# Shaping a nanobody interface against an ABM domain-containing protein

The target is an ABM domain-containing protein: MLTRVVRMTFQEDKVEEFLENFHANKEKIRNFPGCHHLELWQDENFKNIFMTYSFWDDEAALNQYRDSELFKSVWAVTKPLFAEKPSAFSAKKMVELP

The starting binder is a nanobody (VHH): EVQLLESGGGEVQPGGSLRLSCAASGFTVSSSQMSWYRQAPGKQREWVSIILKDGSTYYAESVKGRFTISRDNAKNTLYLQMSSLRAEDTAVYYCARRVYDTEEELVFGGKIYWGQGTLVTVKP

Here is the predicted structure of the unmutated complex.
């Protein structure tokens, strides 16, 4: 199980447009083969910074998503809204406590 | 100069085996995500298998249990051992290197560098 975090910084006047786009596509992303979890986070201090937090079967599943027409279409409408280049990382959950 | 050169394709009977090779130069195969893709006539290129930097391997469902990806770091070569071949496995097989040069590329999947391909034909 691969944990994936993507951090995005939006132009302040584009936040609402991003949220509309995310809500329109969240079910398609969540149901993409190999995806097991999806959350959207907003930074507490900078309201134009958002993170997605998702679980994938493995790196191959993530690559299939990133190479997909769904991913291309979602990011075509999302990229113009950024104020800064986004970043991401993948991680393995080593410990989980109740 | 980065190069990926596939070999080992050819004609084979159903149930047969082939081993594909991808000789790499200009980089070390263990330093990148290395993959095999294939493209059947009239179809889109599809992912077949990947070996990660740490040696972990993953397979498309259609080839799982029949194909094995591996690498030889001393020869700087990626392999695909194919067994129990079927007519549906007929395709041009491509070696691929996925590279991330920036944090932004980690978001979008980076760049994929392709070899020239090697044809595998499974005949009746």
């Amino acid at each position: 199980m691969l944990t994936r975090v993507v951090r995005m910084t939006f132009q302040e006047d584009k936040v609402e447009e991003f949220l509309e786009n995310f809500h329109a596509n969240k079910e398609k992303i969540r149901n993409f083969p190999g995806c097991h979890h999806l959350e959207l986070w907003q930074d507490e201090n900078f309201k134009n910074i958002f993170m997605t937090y998702s679980f994938w079967d493995d790196e191959a599943a993530l690559n299939q998503y990133r190479d997909s027409e769904l991913f291309k279409s979602v990011w075509a409408v999302t990229k113009p809204l950024f104020a800064e280049k986004p970043s991401a990382f993948s991680a393995k959950k080593m410990v989980e406590l109740p | 100069e980065v190069q990926l050169l596939e070999s080992g394709g050819g004609e084979v009977q159903p149930g047969g085996s082939l081993r594909l090779s991808c000789a790499a130069s200009g980089f070390t195969v263990s330093s990148s995500q290395m993959s095999w893709y294939r493209q059947a006539p009239g179809k889109q290129r599809e992912w077949v298998s990947i070996i990660l930097k740490d040696g972990s391997t993953y397979y498309a469902e259609s080839v799982k249990g029949r194909f094995t990806i591996s690498r030889d770091n001393a020869k700087n070569t990626l392999y695909l051992q194919m067994s129990s071949l079927r007519a549906e496995d007929t395709a041009v097989y491509y070696c691929a290197r996925r590279v991330y040069d920036t944090e932004e590329e980690l978001v979008f999947g980076g760049k994929i560098y392709w070899g020239q391909g090697t044809l595998v034909t499974v005949k009746p």

The site combines a helical surface (target Glu59, Ala60, Asn63, Gln64, Arg66, Asp67, Phe71, Trp75 and Lys79) with strand residues Arg4, Val6, Ser87 and Ala88 and loop residues Asp58, Lys85 and Pro86. The nanobody's CDR1 and CDR2 loops and its framework Trp47 gather around target Glu59 and Ala60, while CDR3 covers the rest. Numbering is sequential along each chain and follows no antibody scheme.

All structures and effects on binding described here are computed predictions, with no laboratory measurement behind them. Each variant is built from the running best and compared with it, and a replacement is carried forward only where stated.

## CDR2 and the helical surface

With leucine in place of Ile50, the modelled interaction gets much stronger. Isoleucine only grazes target Ala60 and Asn63, whereas leucine rests against Glu59 and Ala60. The two side chains are the same size, so the gain probably comes from shape, with leucine branching farther from the backbone. Leu50 joins the running best.

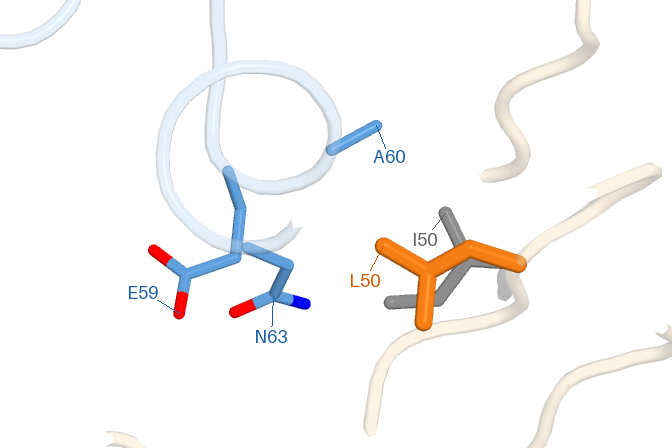
Leucine (orange) in place of Ile50 (gray), with target Glu59, Ala60 and Asn63 in blue. Dashes in these pictures mark polar contacts in a single prediction; the text follows the consensus of the predictions, so the two can differ.

Serine in place of Tyr58 is predicted to be neutral. The ring's packing against target Asp58 and Ala60 gives way to a hydrogen bond with Asp58, and binder Tyr100 gains one with target Glu59. These changes may offset each other, and Tyr58 stays.

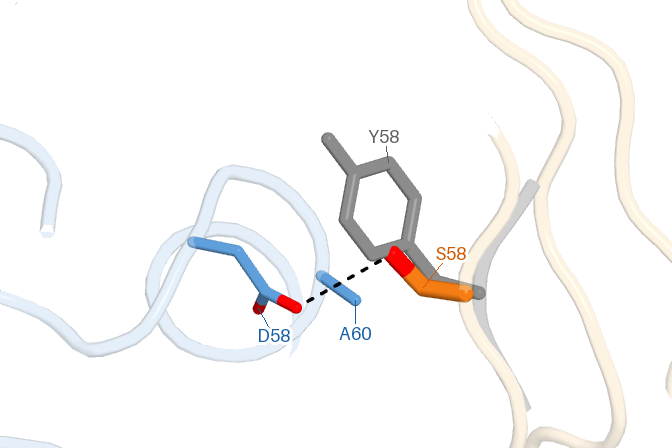
Serine in place of Tyr58, with target Asp58 and Ala60.

## CDR3 around target Pro86

Glutamate in place of Phe108 leaves the ranking about the same. Phenylalanine lies against target Phe71, Trp75, Lys79 and Pro86. Glutamate touches and hydrogen-bonds to Trp75, and both it and binder Glu104 form salt bridges with target Lys79. These polar gains appear to balance the lost packing, which includes binder Tyr100 against target Arg66 and binder Glu104 against target Lys85.

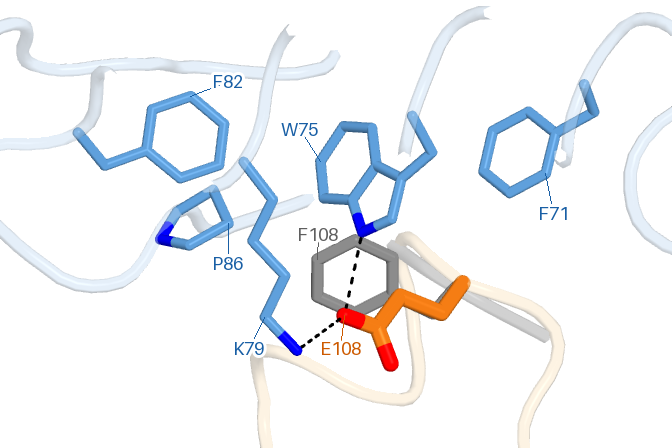
Glutamate in place of Phe108, with target Phe71, Trp75, Lys79, Phe82 and Pro86.

Lysine in place of Glu104 ranks far worse. The glutamate sits against target Lys85 and Pro86, but the variant cannot be placed reliably on the target. Repulsion from Lys85 is a plausible cause.

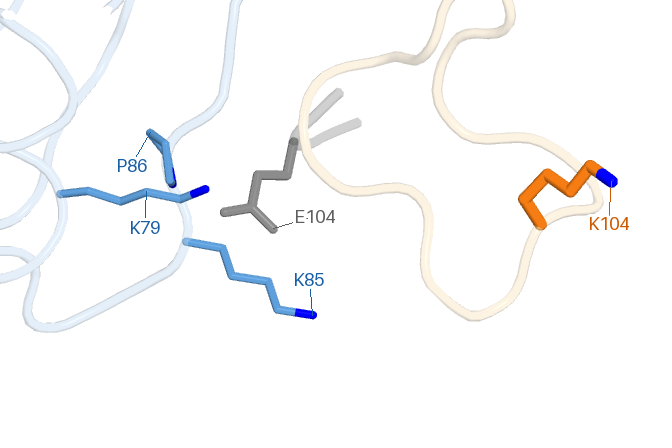
Lysine in place of Glu104, overlaid on the earlier pose, with target Lys79, Lys85 and Pro86.

Arginine in place of Glu104 is predicted to be strongly deleterious, and its binding geometry is likewise uncertain. A different positive side chain giving the same result suggests that this lysine-bearing edge of the target disfavors positive charge.

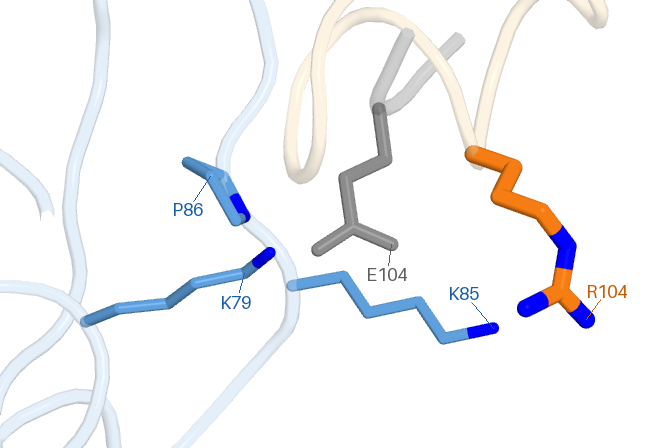
Arginine in place of Glu104, overlaid on the earlier pose, with target Lys79, Lys85 and Pro86.

## Along the target's helices

With arginine in place of Leu52 in CDR2, the modelled interaction gets much weaker. Arginine keeps leucine's contact with target Glu59 and adds a salt bridge to it. However, binder Leu50 loses its packing against that glutamate, as does binder Tyr100 against target Arg66. The charge pair apparently cannot repay the disturbance around it.

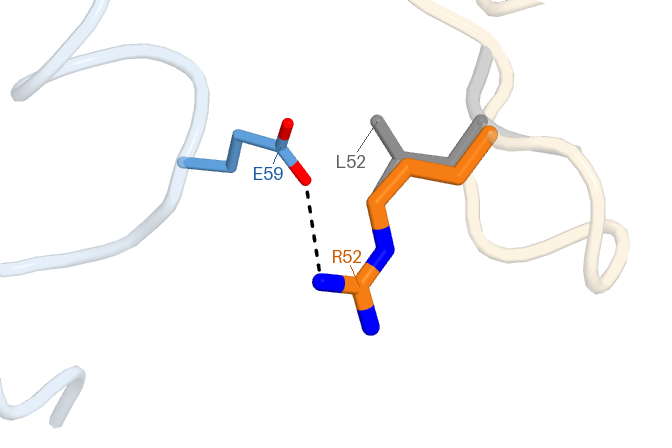
Arginine in place of Leu52, with target Glu59.

Phenylalanine in place of Ile112 in CDR3 ranks worse. Either side chain only brushes target Asp67. In the variant, binder Arg98 comes close to the similarly charged target Arg66, so the cost may be indirect.

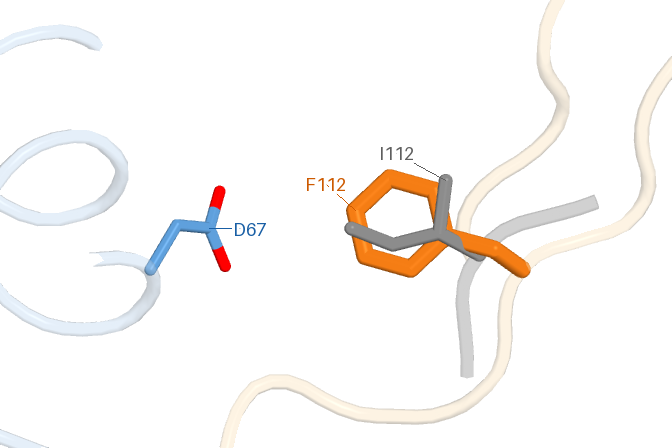
Phenylalanine in place of Ile112, with target Asp67.

Tryptophan in place of Phe108 is predicted to be beneficial. The larger ring stays against target Phe71 and Trp75 while giving up Lys79 and Pro86, and binder Leu106 gains contact with target Ala88. A broader aromatic face may suit this patch and seat the loop better. Trp108 is carried forward.

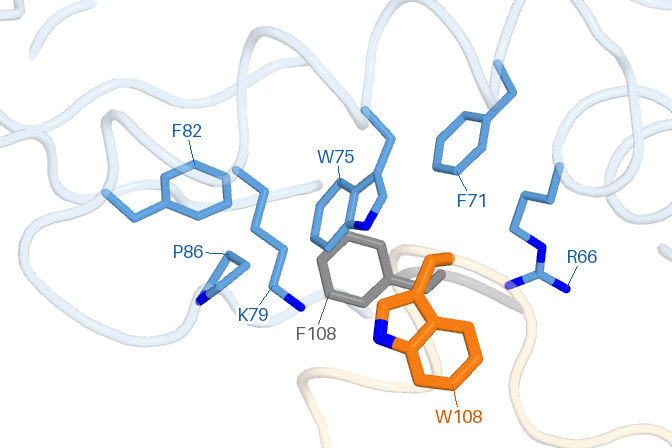
Tryptophan in place of Phe108, with target residues including Phe71, Trp75, Lys79 and Pro86.

Arginine in place of Gln33 in CDR1 weakens the modelled interaction. Glutamine lies against target Glu59 and hydrogen-bonds to it and to Asn63. Arginine offers only a salt bridge to Glu59, and a hydrogen bond from binder Tyr37 to target Asp67 also disappears. Well-placed hydrogen bonds seem to matter more here than opposite charge.

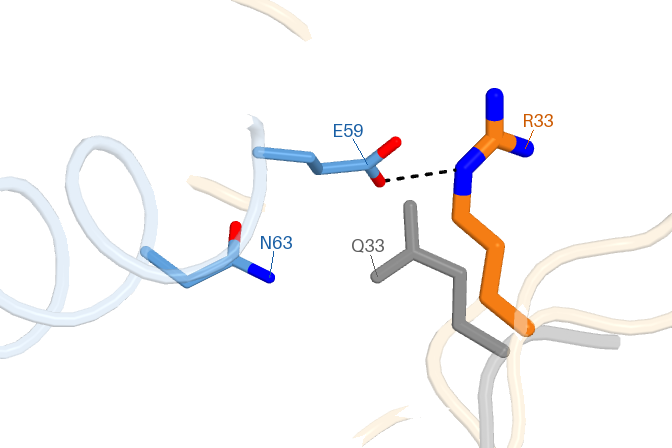
Arginine in place of Gln33, with target Glu59 and Asn63.

## Across the CDR3 loop

Aspartate in place of Glu105 ranks better. Neither residue makes a lasting contact with the target, so the contacts do not explain the gain. The running best now carries Leu50, Asp105 and Trp108.

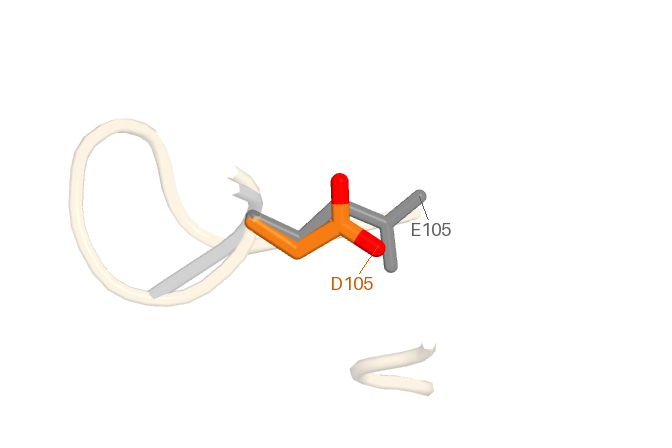
Aspartate in place of Glu105, with no target residue near enough to be drawn.

Phenylalanine in place of Trp108 is predicted to be deleterious. The smaller ring regains target Lys79 and Pro86, but binder Tyr100, Leu106 and Val107 lose their packing against target Arg66, Ala88 and Val6, respectively. This supports the idea that tryptophan helps its neighbors settle onto the target.

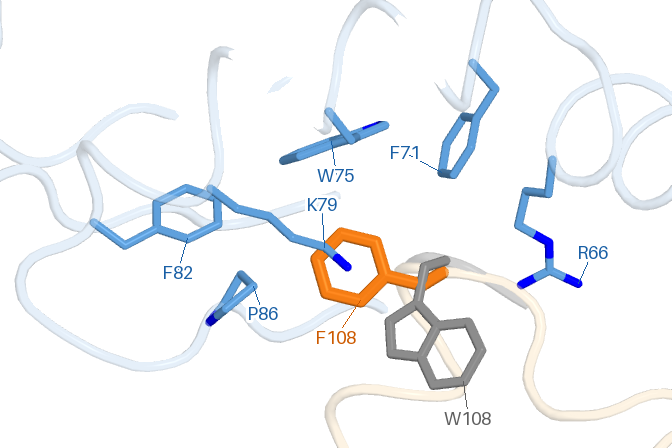
Phenylalanine in place of Trp108, with target residues including Phe71, Trp75, Lys79 and Pro86.

The variant with phenylalanine in place of Arg98 ranks far worse. Arginine leans on target Asn63 and forms a salt bridge with Asp67. No dependable pose emerges for the variant, but a nonpolar ring cannot supply that charge pair, which probably anchors this end of CDR3.

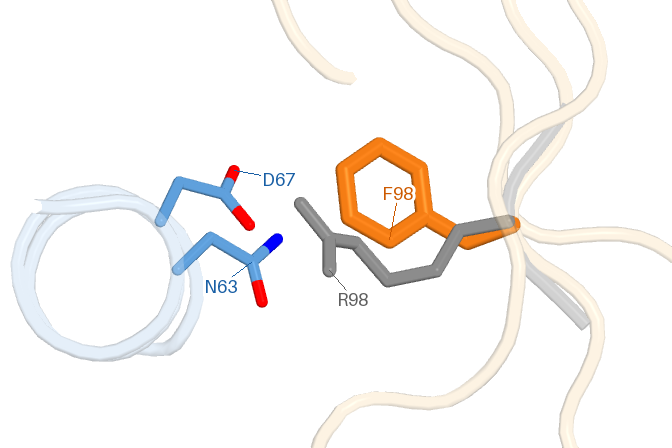
Phenylalanine in place of Arg98, overlaid on the earlier pose, with target Asn63 and Asp67.

Tryptophan in place of Leu106 makes the modelled interaction much weaker. The backbone hydrogen bonds to target Arg4 and Arg66 survive, but leucine's contact with Ala88 goes, along with the packing of binder Tyr100 against target Arg66. The ring may be too bulky for the space.

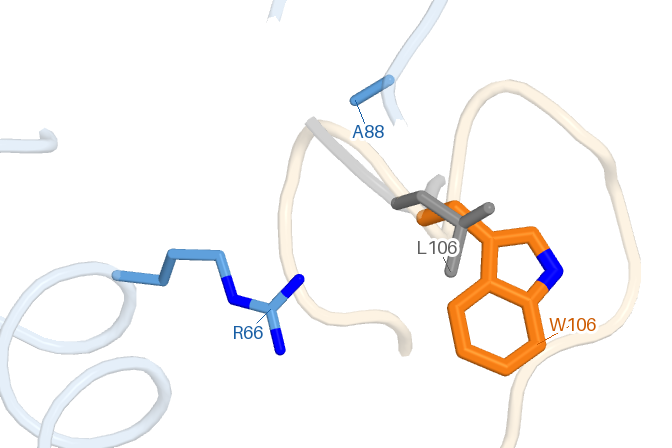
Tryptophan in place of Leu106, with target Arg66 and Ala88.

## The polar patch around target Glu59

Asparagine in place of Gln33 ranks worse. It keeps the amide group, yet loses the hydrogen bonds to target Glu59 and Asn63 and hardly reaches Glu59. Together with the arginine variant, this suggests that the position needs both glutamine's chemistry and its length.

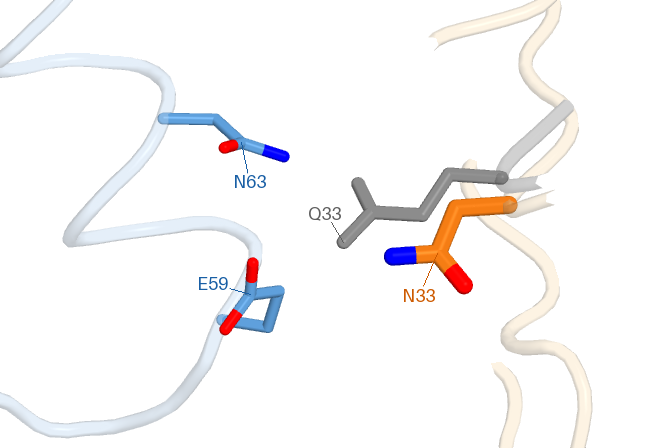
Asparagine in place of Gln33, with target Glu59 and Asn63.

Phenylalanine in place of Tyr100 in CDR3 is predicted to be deleterious. In the running best, tyrosine rests against target Arg66 and hydrogen-bonds to Glu59 and Arg66. Phenylalanine preserves only the packing, which points to a useful role for the hydroxyl group.

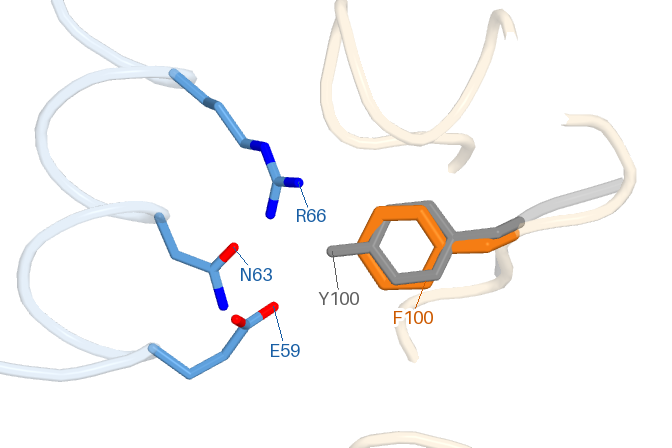
Phenylalanine in place of Tyr100, with target Glu59, Asn63 and Arg66.

## The center and flanks of CDR3

With threonine in place of Val107, the modelled interaction weakens sharply. Valine nestles among target Val6, Trp75, Pro86, Ser87 and Ala88, and its backbone hydrogen-bonds to Arg4. Threonine retains only Pro86. Binder Trp108 picks up target Phe82, but binder Glu104 and Leu106 let go of target Pro86 and Ala88, respectively. Since threonine and valine are similar in shape, the likely problem is a hydroxyl in a largely nonpolar pocket.

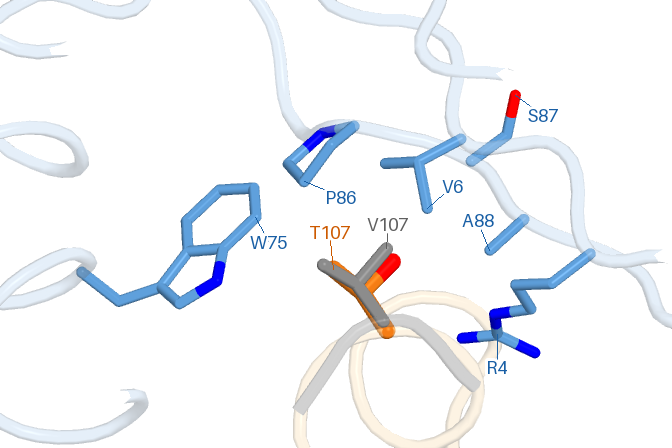
Threonine in place of Val107, with target Arg4, Val6, Trp75, Pro86, Ser87 and Ala88.

Histidine in place of Ile112 ranks worse. Both residues make only glancing contact with target Asp67, leaving the result unexplained at the interface. As phenylalanine also ranks worse here, a ring may fit the loop itself less well.

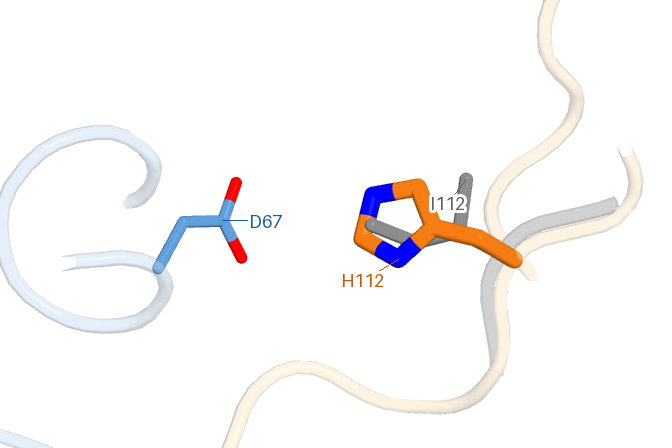
Histidine in place of Ile112, with target Asp67.

Phenylalanine in place of Glu104 is predicted to be highly deleterious. Glutamate lies beside target Lys85 and Pro86, while the variant's placement is uncertain. Phenylalanine is uncharged, so repulsion alone cannot account for the results at this position. The shared cause may be the loss of an acidic group near the target's lysines, or the added bulk.

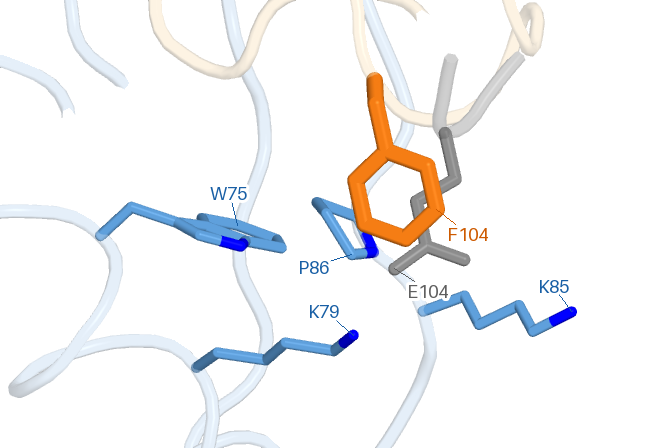
Phenylalanine in place of Glu104, overlaid on the earlier pose, with target Trp75, Lys79, Lys85 and Pro86.

## The whole interface

The best design overall carries leucine in place of Ile50, aspartate in place of Glu105 and tryptophan in place of Phe108. It ranks far better than the start, and its interface is predicted with confidence.

Its sequence is: EVQLLESGGGEVQPGGSLRLSCAASGFTVSSSQMSWYRQAPGKQREWVSLILKDGSTYYAESVKGRFTISRDNAKNTLYLQMSSLRAEDTAVYYCARRVYDTEEDLVWGGKIYWGQGTLVTVKP

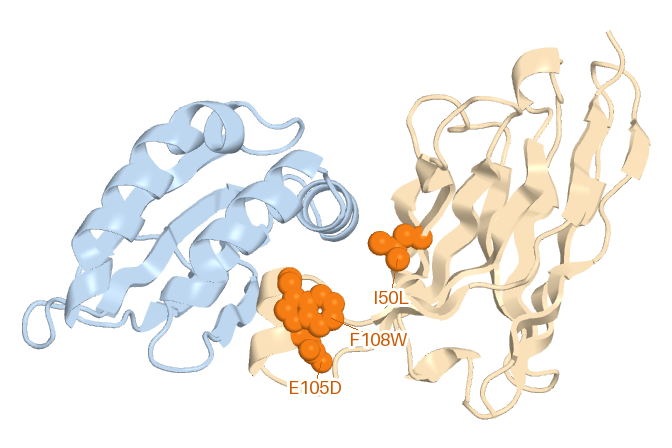
The final complex, with the target in pale blue, the binder in pale orange and the side chains that differ from the start as orange spheres.

Against the target's polar helical surface, the predictions favor close fit and well-placed polar groups. Binder Leu50 and Leu52 supply packing, Gln33 and Tyr100 supply hydrogen bonds, and Arg98 pairs with target Asp67. Binder position 58 accepts serine about as well as tyrosine.

Toward the target's strands and aromatic patch, they favor a nonpolar stretch of CDR3, with leucine at 106, valine at 107 and tryptophan at 108. They also prefer glutamate at binder position 104, beside target Lys85, and aspartate at 105 and isoleucine at 112, even though those two make little or no contact.

The binder changes they disfavor are arginine at 33 or 52 despite the nearby target glutamate, a shorter amide at 33, loss of the charge at 98 or the hydroxyl at 100, basic or aromatic residues at 104, a bulky ring at 106, a polar group at 107 and rings at 112.